Designing an antibody against a bacterial isomerase

The target is 5-carboxymethyl-2-hydroxymuconate isomerase from Holophagaceae, and the binder is an antibody Fv. Every structure and binding outcome here is predicted by computation, and none is measured in an assay.

Target sequence: MPHTTLEYTPTIAEQPDFQAFWEQLHRFLSEDCPFHLKDIKSRAYRCDEFRMAGGARDLAFVHLTILVLEGRDEATLTKVGQGALDLLKAHFARSLETLQADLTVEVRGMRKDCYFKATSVKAP

Starting design: VH: EVQLQQSGPELVRPGASMKISCKASGYTFLVYSMNWVKQSHGKNLEWIGLIWPSAGVASYNQKFKGKATLTVDKSSSTAYMELLSLTSEDSAVYYCARSAYSSGGYRGLPYWGQGTTLTVSS VL: QAVVTQESALTTSPGETVTLTCRSSTGAITEEKYVNWVQEKPDHLFTGLIGGTSNRVPGVPARFSGSLIGDKAALTITGAQTEDEAIYFCALRYKERSVFGGGTKLTVL

Here is the predicted structure of the unmutated complex.
Amino acid sequence: MPHTTLEYTPTIAEQPDFQAFWEQLHRFLSEDCPFHLKDIKSRAYRCDEFRMAGGARDLAFVHLTILVLEGRDEATLTKVGQGALDLLKAHFARSLETLQADLTVEVRGMRKDCYFKATSVKAP
Amino acid sequence: EVQLQQSGPELVRPGASMKISCKASGYTFLVYSMNWVKQSHGKNLEWIGLIWPSAGVASYNQKFKGKATLTVDKSSSTAYMELLSLTSEDSAVYYCARSAYSSGGYRGLPYWGQGTTLTVSS
Amino acid sequence: QAVVTQESALTTSPGETVTLTCRSSTGAITEEKYVNWVQEKPDHLFTGLIGGTSNRVPGVPARFSGSLIGDKAALTITGAQTEDEAIYFCALRYKERSVFGGGTKLTVL
């Protein structure tokens, strides 16, 4: 079930390679965490309208939300959050070094009885 | 602990090219830029450029564009600098140096390799 | 293109306070120039001391401090020791670029 959503400001220093980032993220979530690769879906949104603090220049954020079904233990959620943050640090290292940038990961639990799915996609 | 281990000293002829390696350990290689610095006459320091290991993207001091090429091998946590069309002006000690930054406002080059002496002579 | 200027040499004695300075040709050194200081000891041993004006690298003795004084950056050694005999470079780091000063040879007699 993991749905990942990355929100970022256009002020980041990189031209991000999202496919490379998501390849690493999906591998981490499926090989080092208890999720199934076929269920992971990721997207990114550029926040053309944004404000940080008092509105100063050279500020940037990248916020990754990872939505999972509830019932995972705290150790698993911490591993997901920290591992995902480590990947953000690698992919946005230039923003961290050259700007005042915040990279954050939020792992959220969703109630299982509030998640509904239909699929027509065959497994490869 | 952060360690940067450079390749050994080199003696080369004018017109040759050569490649210096810098093997990193004790930290996450992909998270910090790797910088290169030239020391001439045992004192003068010049920043050559840096590379972002995750993207493989380099940025150069204008003076060294066309002279130096920076690359990385992610699998071995090793950065490389290739110097082209060597002349006696390229004789120097070359260093790799890892950047650092903190939320407390530190930015700089706190960790340096041991240096690689390059001698270009006929 | 900035030219960064330091004293070429200074002499001090054990226990004395000494201040090394760093000046930019492009104007006053401000916090956003991220001045940093590195020490070179014999056989090309470089270590970082101070960065972002005043932040010590972990493990650097407290006798080393950094500041901005007027238009200049300063490295102060309070109670110099014989082991502090070295060459000290300042550098300005703007975004990803660095410009080094000429270095100050500190002699401790």
């Amino acid at each position: 079930m993991p749905h990942t959503t990355l929100e970022y400001t256009p002020t980041i220093a990189e031209q991000p390679d999202f496919q490379a980032f998501w390849e690493q993220l999906h591998r981490f979530l499926s090989e080092d965490c208890p999720f199934h690769l076929k269920d992971i879906k990721s997207r990114a949104y550029r926040c053309d309208e944004f404000r940080m603090a008092g509105g100063a220049r050279d500020l940037a954020f990248v916020h990754l939300t990872i939505l999972v079904l509830e019932g995972r233990d705290e150790a698993t959620l911490t591993k997901v959050g920290q591992g995902a943050l480590d990947l953000l640090k690698a992919h946005f290292a230039r923003s961290l070094e050259t700007l005042q940038a915040d990279l954050t990961v939020e792992v959220r639990g969703m109630r299982k009885d509030c998640y509904f799915k239909a699929t027509s996609v065959k497994a490869p | 602990e952060v360690q940067l281990q450079q390749s050994g000293p080199e003696l080369v002829r004018p017109g040759a090219s050569m490649k210096i390696s810098c093997k990193a350990s004790g930290y996450t290689f992909l998270v910090y830029s790797m910088n290169w610095v030239k020391q001439s006459h045992g004192k003068n320091l010049e920043w050559i450029g840096l590379i972002w290991p995750s993207a493989g993207v380099a940025s150069y001091n204008q003076k060294f564009k066309g002279k130096a090429t920076l690359t990385v091998d992610k699998s071995s946590s090793t950065a490389y600098m290739e110097l082209l069309s060597l002349t006696s002006e390229d004789s120097a000690v070359y260093y790799c140096a890892r950047s650092a930054y903190s939320s407390g406002g530190y930015r700089g080059l706190p960790y340096w390799g041991q240096g690689t002496t390059l001698t270009v002579s006929s | 293109q900035a030219v960064v200027t330091q004293e070429s040499a200074l002499t001090t004695s054990p226990g004395e306070t000494v201040t090394l300075t760093c000046r930019s040709s492009t104007g006053a050194i401000t916090e956003e120039k991220y001045v940093n200081w590195v020490q070179e000891k014999p056989d090309h041993l470089f270590t970082g001391l101070i960065g972002g004006t005043s932040n010590r690298v972990p493990g650097v003795p407290a006798r080393f401090s950094g500041s901005l004084i007027g238009d200049k950056a300063a490295l102060t050694i309070t109670g110099a020791q014989t082991e502090d005999e070295a060459i000290y470079f300042c550098a300005l780091r703007y975004k990803e670029r660095s410009v080094f000063g000429g270095g100050t040879k500190l002699t401790v007699l």

Heavy-chain residues carry the prefix H:, light-chain residues carry L:, and target residues have no prefix. Numbering runs sequentially along each chain and follows no antibody scheme.

The starting design sits on a mostly helical stretch of the target, from K89 to L99. H:V31 rests on K89 and A90, H:S54 on A90, H:W52 on A93, R94 and E97, and H:Y101 on L96 and E97. H:S33, H:S99 and H:R107 make hydrogen bonds at or near E97. In the light chain, L:R93 pairs with E97, L:E96 pairs with R94, and L:K95 lies against T98. Each mutant is made from the best design so far and compared with it.

L:E96, in CDR-L3, forms a salt bridge with R94. Were the binder to carry L:E96S, how would it fare against the starting design?

Prediction: Likely worse. The serine hydrogen-bonds to E97, but the salt bridge is gone and L:K95 leaves T98. New contacts with A90, from H:L30 and H:S54, apparently do not make up for the lost charge pair.

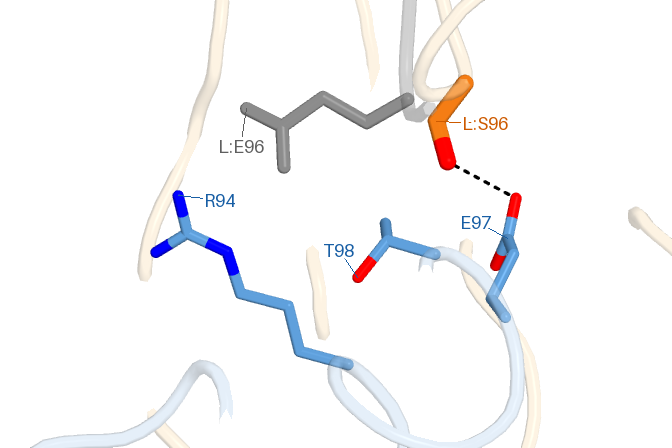
L:E96S near R94, E97 and T98, with the old side chain gray, the new one orange and target residues blue, as in all the close-ups. Here and below, any dashes link polar atoms that lie close in one sampled model; the text goes by what most predictions agree on, which may be fewer bonds.

H:S99, in CDR-H3, hydrogen-bonds to E97. Does H:S99K raise binding?

Prediction: It doesn't; it lowers it sharply, and the model finds no reliable way to seat the binder. Lysine might seem a natural partner for glutamate, but with H:R107 and L:R93 already at E97, another long, positive side chain may be hard to accommodate.

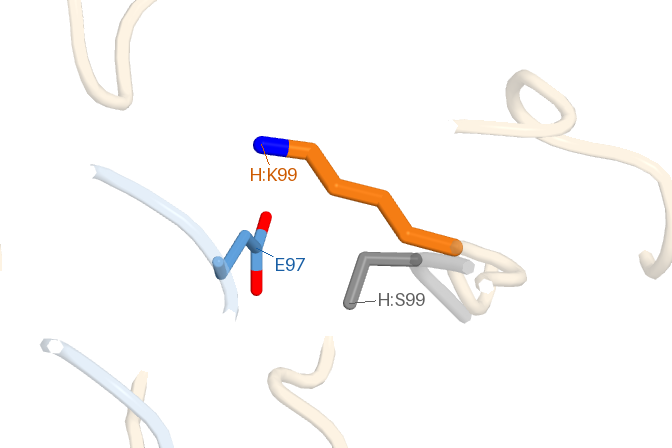
H:S99K beside E97, with the mutant laid onto the earlier design's pose.

H:R107, also in CDR-H3, lies against E97 and hydrogen-bonds to the backbone of E97 and L99. In the model, does H:R107Y tighten or loosen the complex?

Prediction: It loosens the complex greatly, leaving the binder's placement uncertain. Arginine can donate hydrogen bonds to several backbone carbonyls where the helix ends, which a tyrosine probably cannot reproduce.

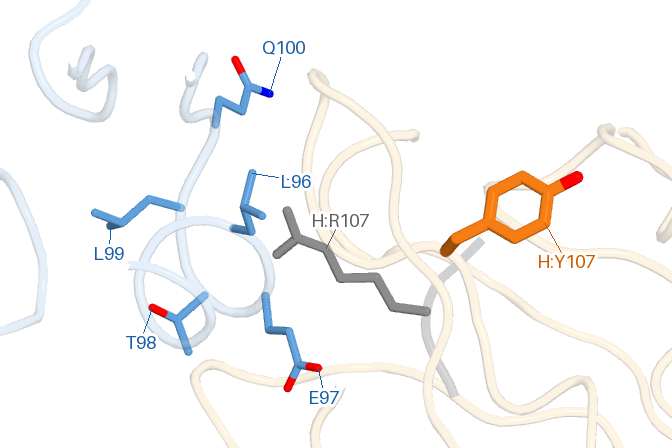
H:R107Y with target residues L96 through Q100.

Back at H:S99, the hydrogen-bond partner of E97, is H:S99G a neutral change as far as binding goes?

Prediction: No, it's strongly detrimental, and no convincing complex emerges. Glycine offers E97 no side chain to touch, and it may also make the loop too flexible.

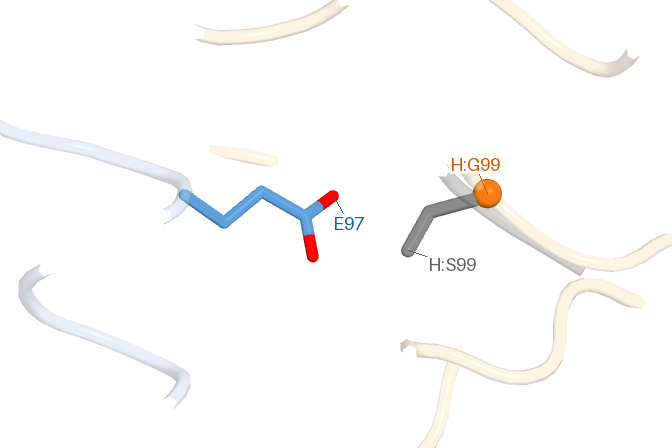
H:S99G beside E97, superimposed on the earlier design's pose.

H:S33, in CDR-H1, also hydrogen-bonds to E97. Is the H:S33N mutant likely to gain or lose affinity?

Prediction: Likely to lose a great deal. The model cannot place this binder with confidence. Asparagine can form hydrogen bonds too, so its greater size or different geometry may be the difficulty.

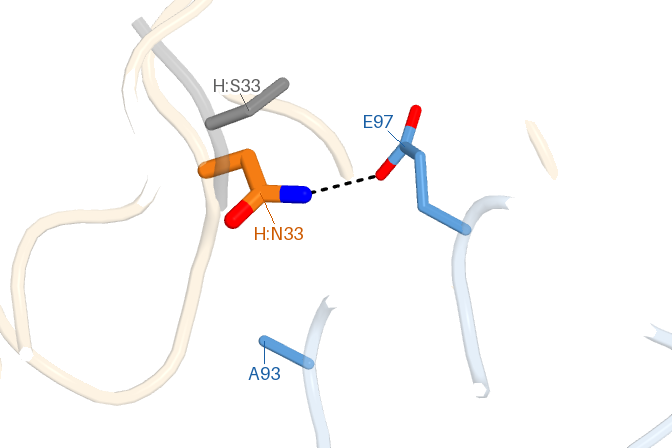
H:S33N with A93 and E97.

L:R93, in CDR-L3, makes a salt bridge with E97. How would a binder carrying L:R93Y compare with the best design so far?

Prediction: Likely far worse, with no dependable binding arrangement. The replacement removes a positive charge next to the glutamate and puts a rigid ring in its place, and either could contribute.

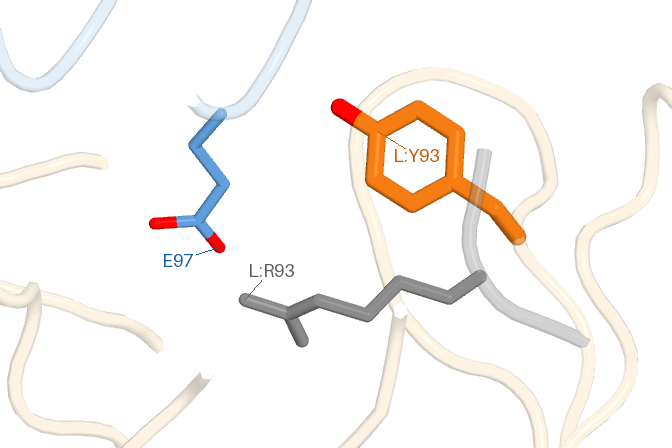
L:R93Y beside E97, shown on the earlier design's pose.

H:S33 offers its hydroxyl to E97. Does H:S33E strengthen binding?

Prediction: It doesn't; it weakens it severely, and the complex is left ill defined. A new negative charge would be expected to repel E97. Taken with the asparagine mutant, this suggests that the position needs a small side chain.

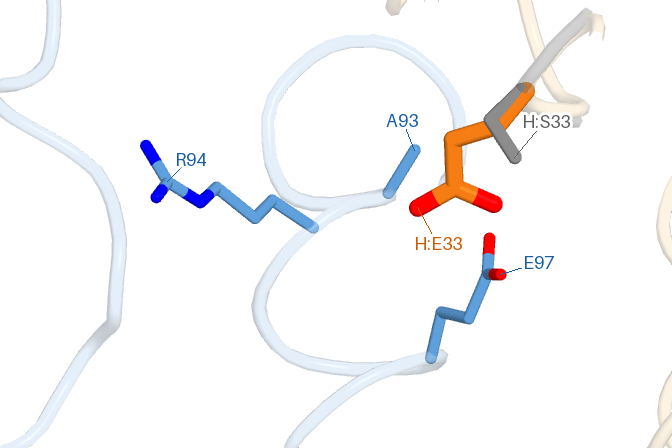
H:S33E with A93, R94 and E97, laid onto the earlier design's pose.

Consider again H:S99 and its hydrogen bond to E97. Does H:S99R make the modelled complex tighter or looser?

Prediction: Much looser, with no trustworthy fit to the target. Arginine behaves as lysine does, which supports the inference that a long, positive side chain does not suit this spot.

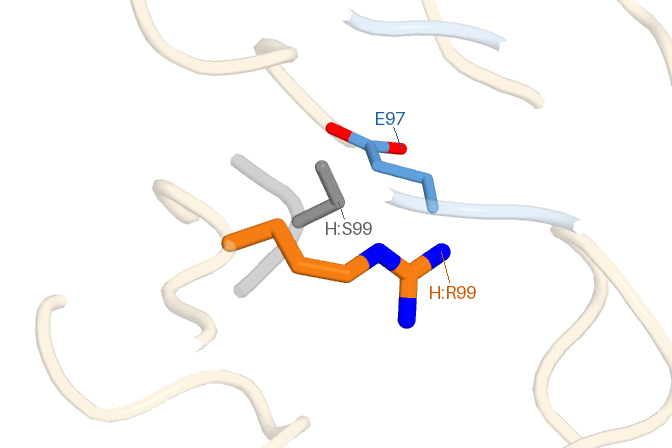
H:S99R beside E97.

The starting design still leads, with H:S99 hydrogen-bonded to E97. Is H:S99Y neutral for binding?

Prediction: No, it's beneficial, and this mutant becomes the best design so far. The tyrosine packs against E97, and the backbone of H:S33 gains a hydrogen bond to that glutamate. So the serine's own hydrogen bond is dispensable, and there is room for bulk. An uncharged ring may supply a packing surface that glycine lacks, without the charge of lysine or arginine.

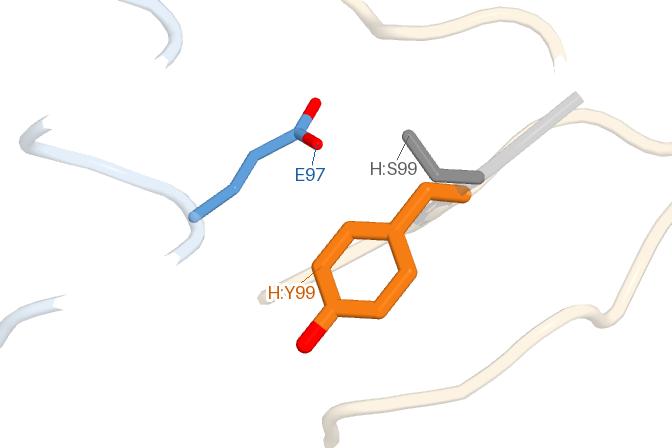
H:S99Y beside E97.

With H:S99Y carried forward, H:R107 hydrogen-bonds to the backbone of L96, E97 and L99. Should H:R107L be expected to gain or lose affinity?

Prediction: Likely to lose heavily, as the binder no longer has a credible position on the target. Leucine's side chain cannot donate hydrogen bonds, so it presumably leaves those backbone groups without a partner.

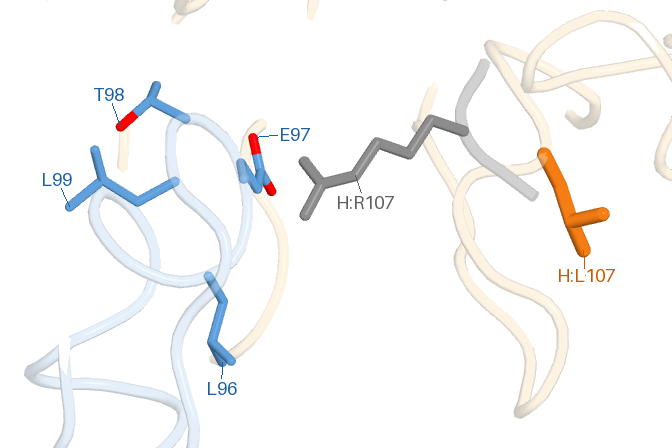
H:R107L with L96, E97, T98 and L99, superimposed on the earlier design's pose.

Suppose H:R107, with those same backbone bonds, takes the replacement H:R107N instead. How would the binder fare against the best design so far?

Prediction: Likely far worse. The asparagine makes no lasting contact with the target. It is polar but probably too short, and the replacements tried here together suggest that arginine's reach and hydrogen-bonding tip both matter.

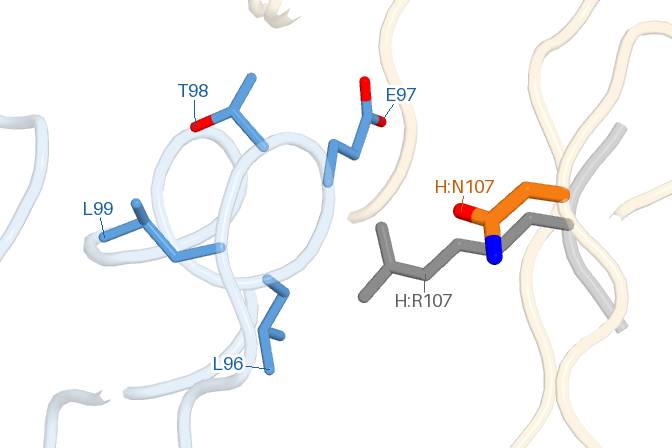
H:R107N with L96, E97, T98 and L99.

H:W52, in CDR-H2, now rests on A93 and R94. Does H:W52Y raise binding?

Prediction: It does, and the replacement is kept alongside H:S99Y. Tyrosine packs on the same residues, while L:K95 loses its contact with T98. The smaller ring may fit the helix more comfortably, but the contacts do not explain the gain.

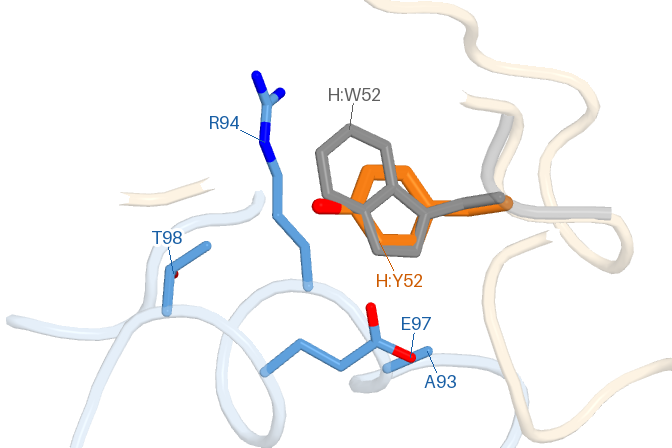
H:W52Y with A93, R94, E97 and T98.

In this new best design, L:E96 still forms its salt bridge with R94. In the model, does L:E96G tighten or loosen the complex?

Prediction: It loosens the complex. Glycine only grazes T98, and although L:R93 gains a salt bridge with E97, the pairing with R94 is lost. Serine and glycine both fall short here, which points to the value of a negative charge facing R94.

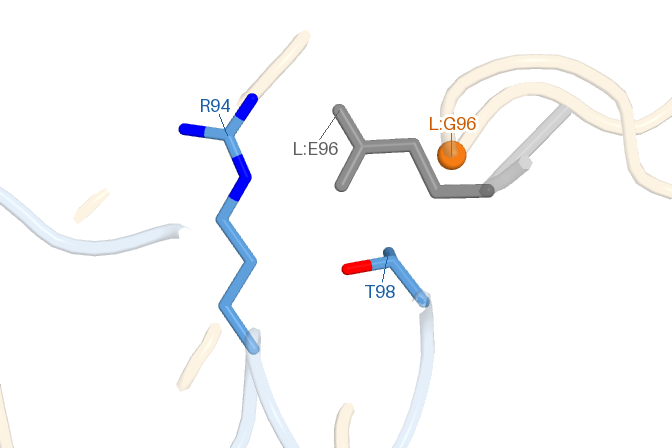
L:E96G with R94 and T98.

H:Y52 lies against A93 and R94. Is H:Y52A a neutral change for binding?

Prediction: No, it's highly detrimental, and the model cannot settle on a complex. A methyl group probably cannot cover the helix surface that either aromatic ring covers.

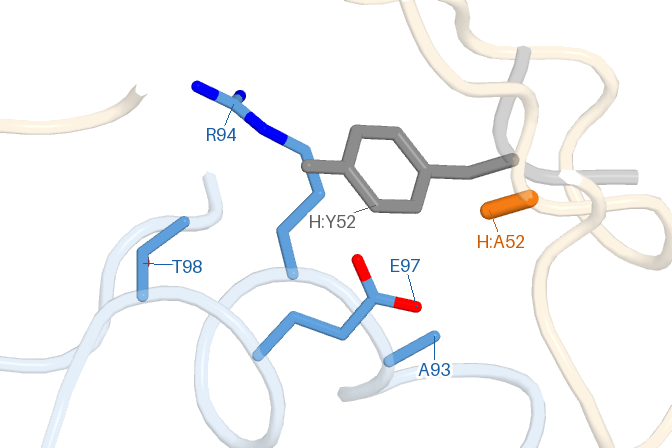
H:Y52A with A93, R94, E97 and T98.

H:V31, in CDR-H1, touches K89 in the best design so far. Is the H:V31F mutant likely to gain or lose affinity?

Prediction: Likely to gain, and the replacement is kept. Phenylalanine packs on D86, K89 and A90. The larger ring reaches further along the helix and plausibly buries more surface, including the nonpolar part of the lysine side chain.

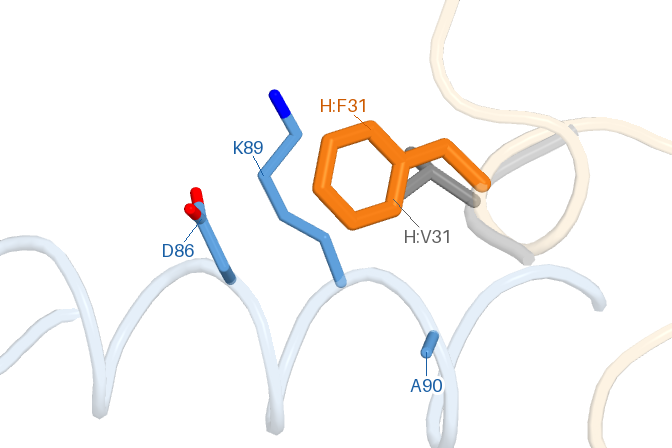
H:V31F with D86, K89 and A90.

The best design overall carries H:V31F, H:W52Y and H:S99Y. It is predicted to bind far better than the starting design, and its interface is modelled with confidence.

Final design: VH: EVQLQQSGPELVRPGASMKISCKASGYTFLFYSMNWVKQSHGKNLEWIGLIYPSAGVASYNQKFKGKATLTVDKSSSTAYMELLSLTSEDSAVYYCARYAYSSGGYRGLPYWGQGTTLTVSS VL: QAVVTQESALTTSPGETVTLTCRSSTGAITEEKYVNWVQEKPDHLFTGLIGGTSNRVPGVPARFSGSLIGDKAALTITGAQTEDEAIYFCALRYKERSVFGGGTKLTVL

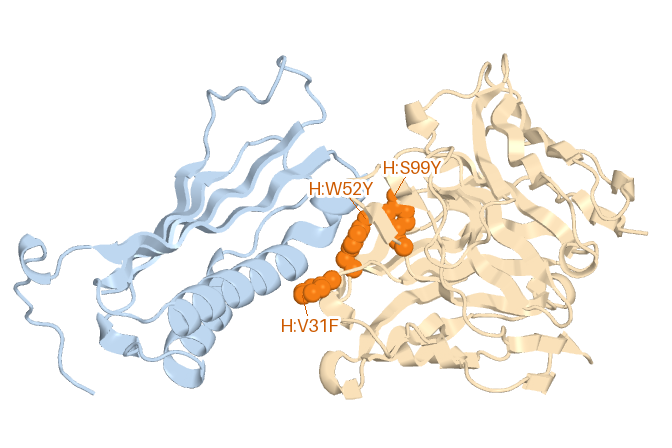
The whole final complex, with the target pale blue, the binder pale orange and the side chains that differ from the start as orange spheres.

The predictions favor a binder that surrounds E97 and covers the helix leading up to it. Around E97, they favor a small serine at H:33 for hydrogen bonding, a tyrosine at H:99 for packing, and arginines at H:107 and L:93. In the final model, H:R107 bonds to the backbone of L96, E97 and L99, and L:R93 to the backbone of E97. Along the helix, they favor aromatic rings: phenylalanine at H:31 over D86, K89 and A90, and tyrosine, ahead of tryptophan, at H:52 over A93 and R94. They also favor glutamate at L:96 opposite R94. H:S54 and H:Y101 complete the interface, but no replacements are tested there.

The changes to avoid, by these predictions, are lysine, arginine or glycine at H:99, a larger or acidic side chain at H:33, alanine at H:52, and the loss of either arginine. Removing the charge at L:96 carries a smaller predicted cost.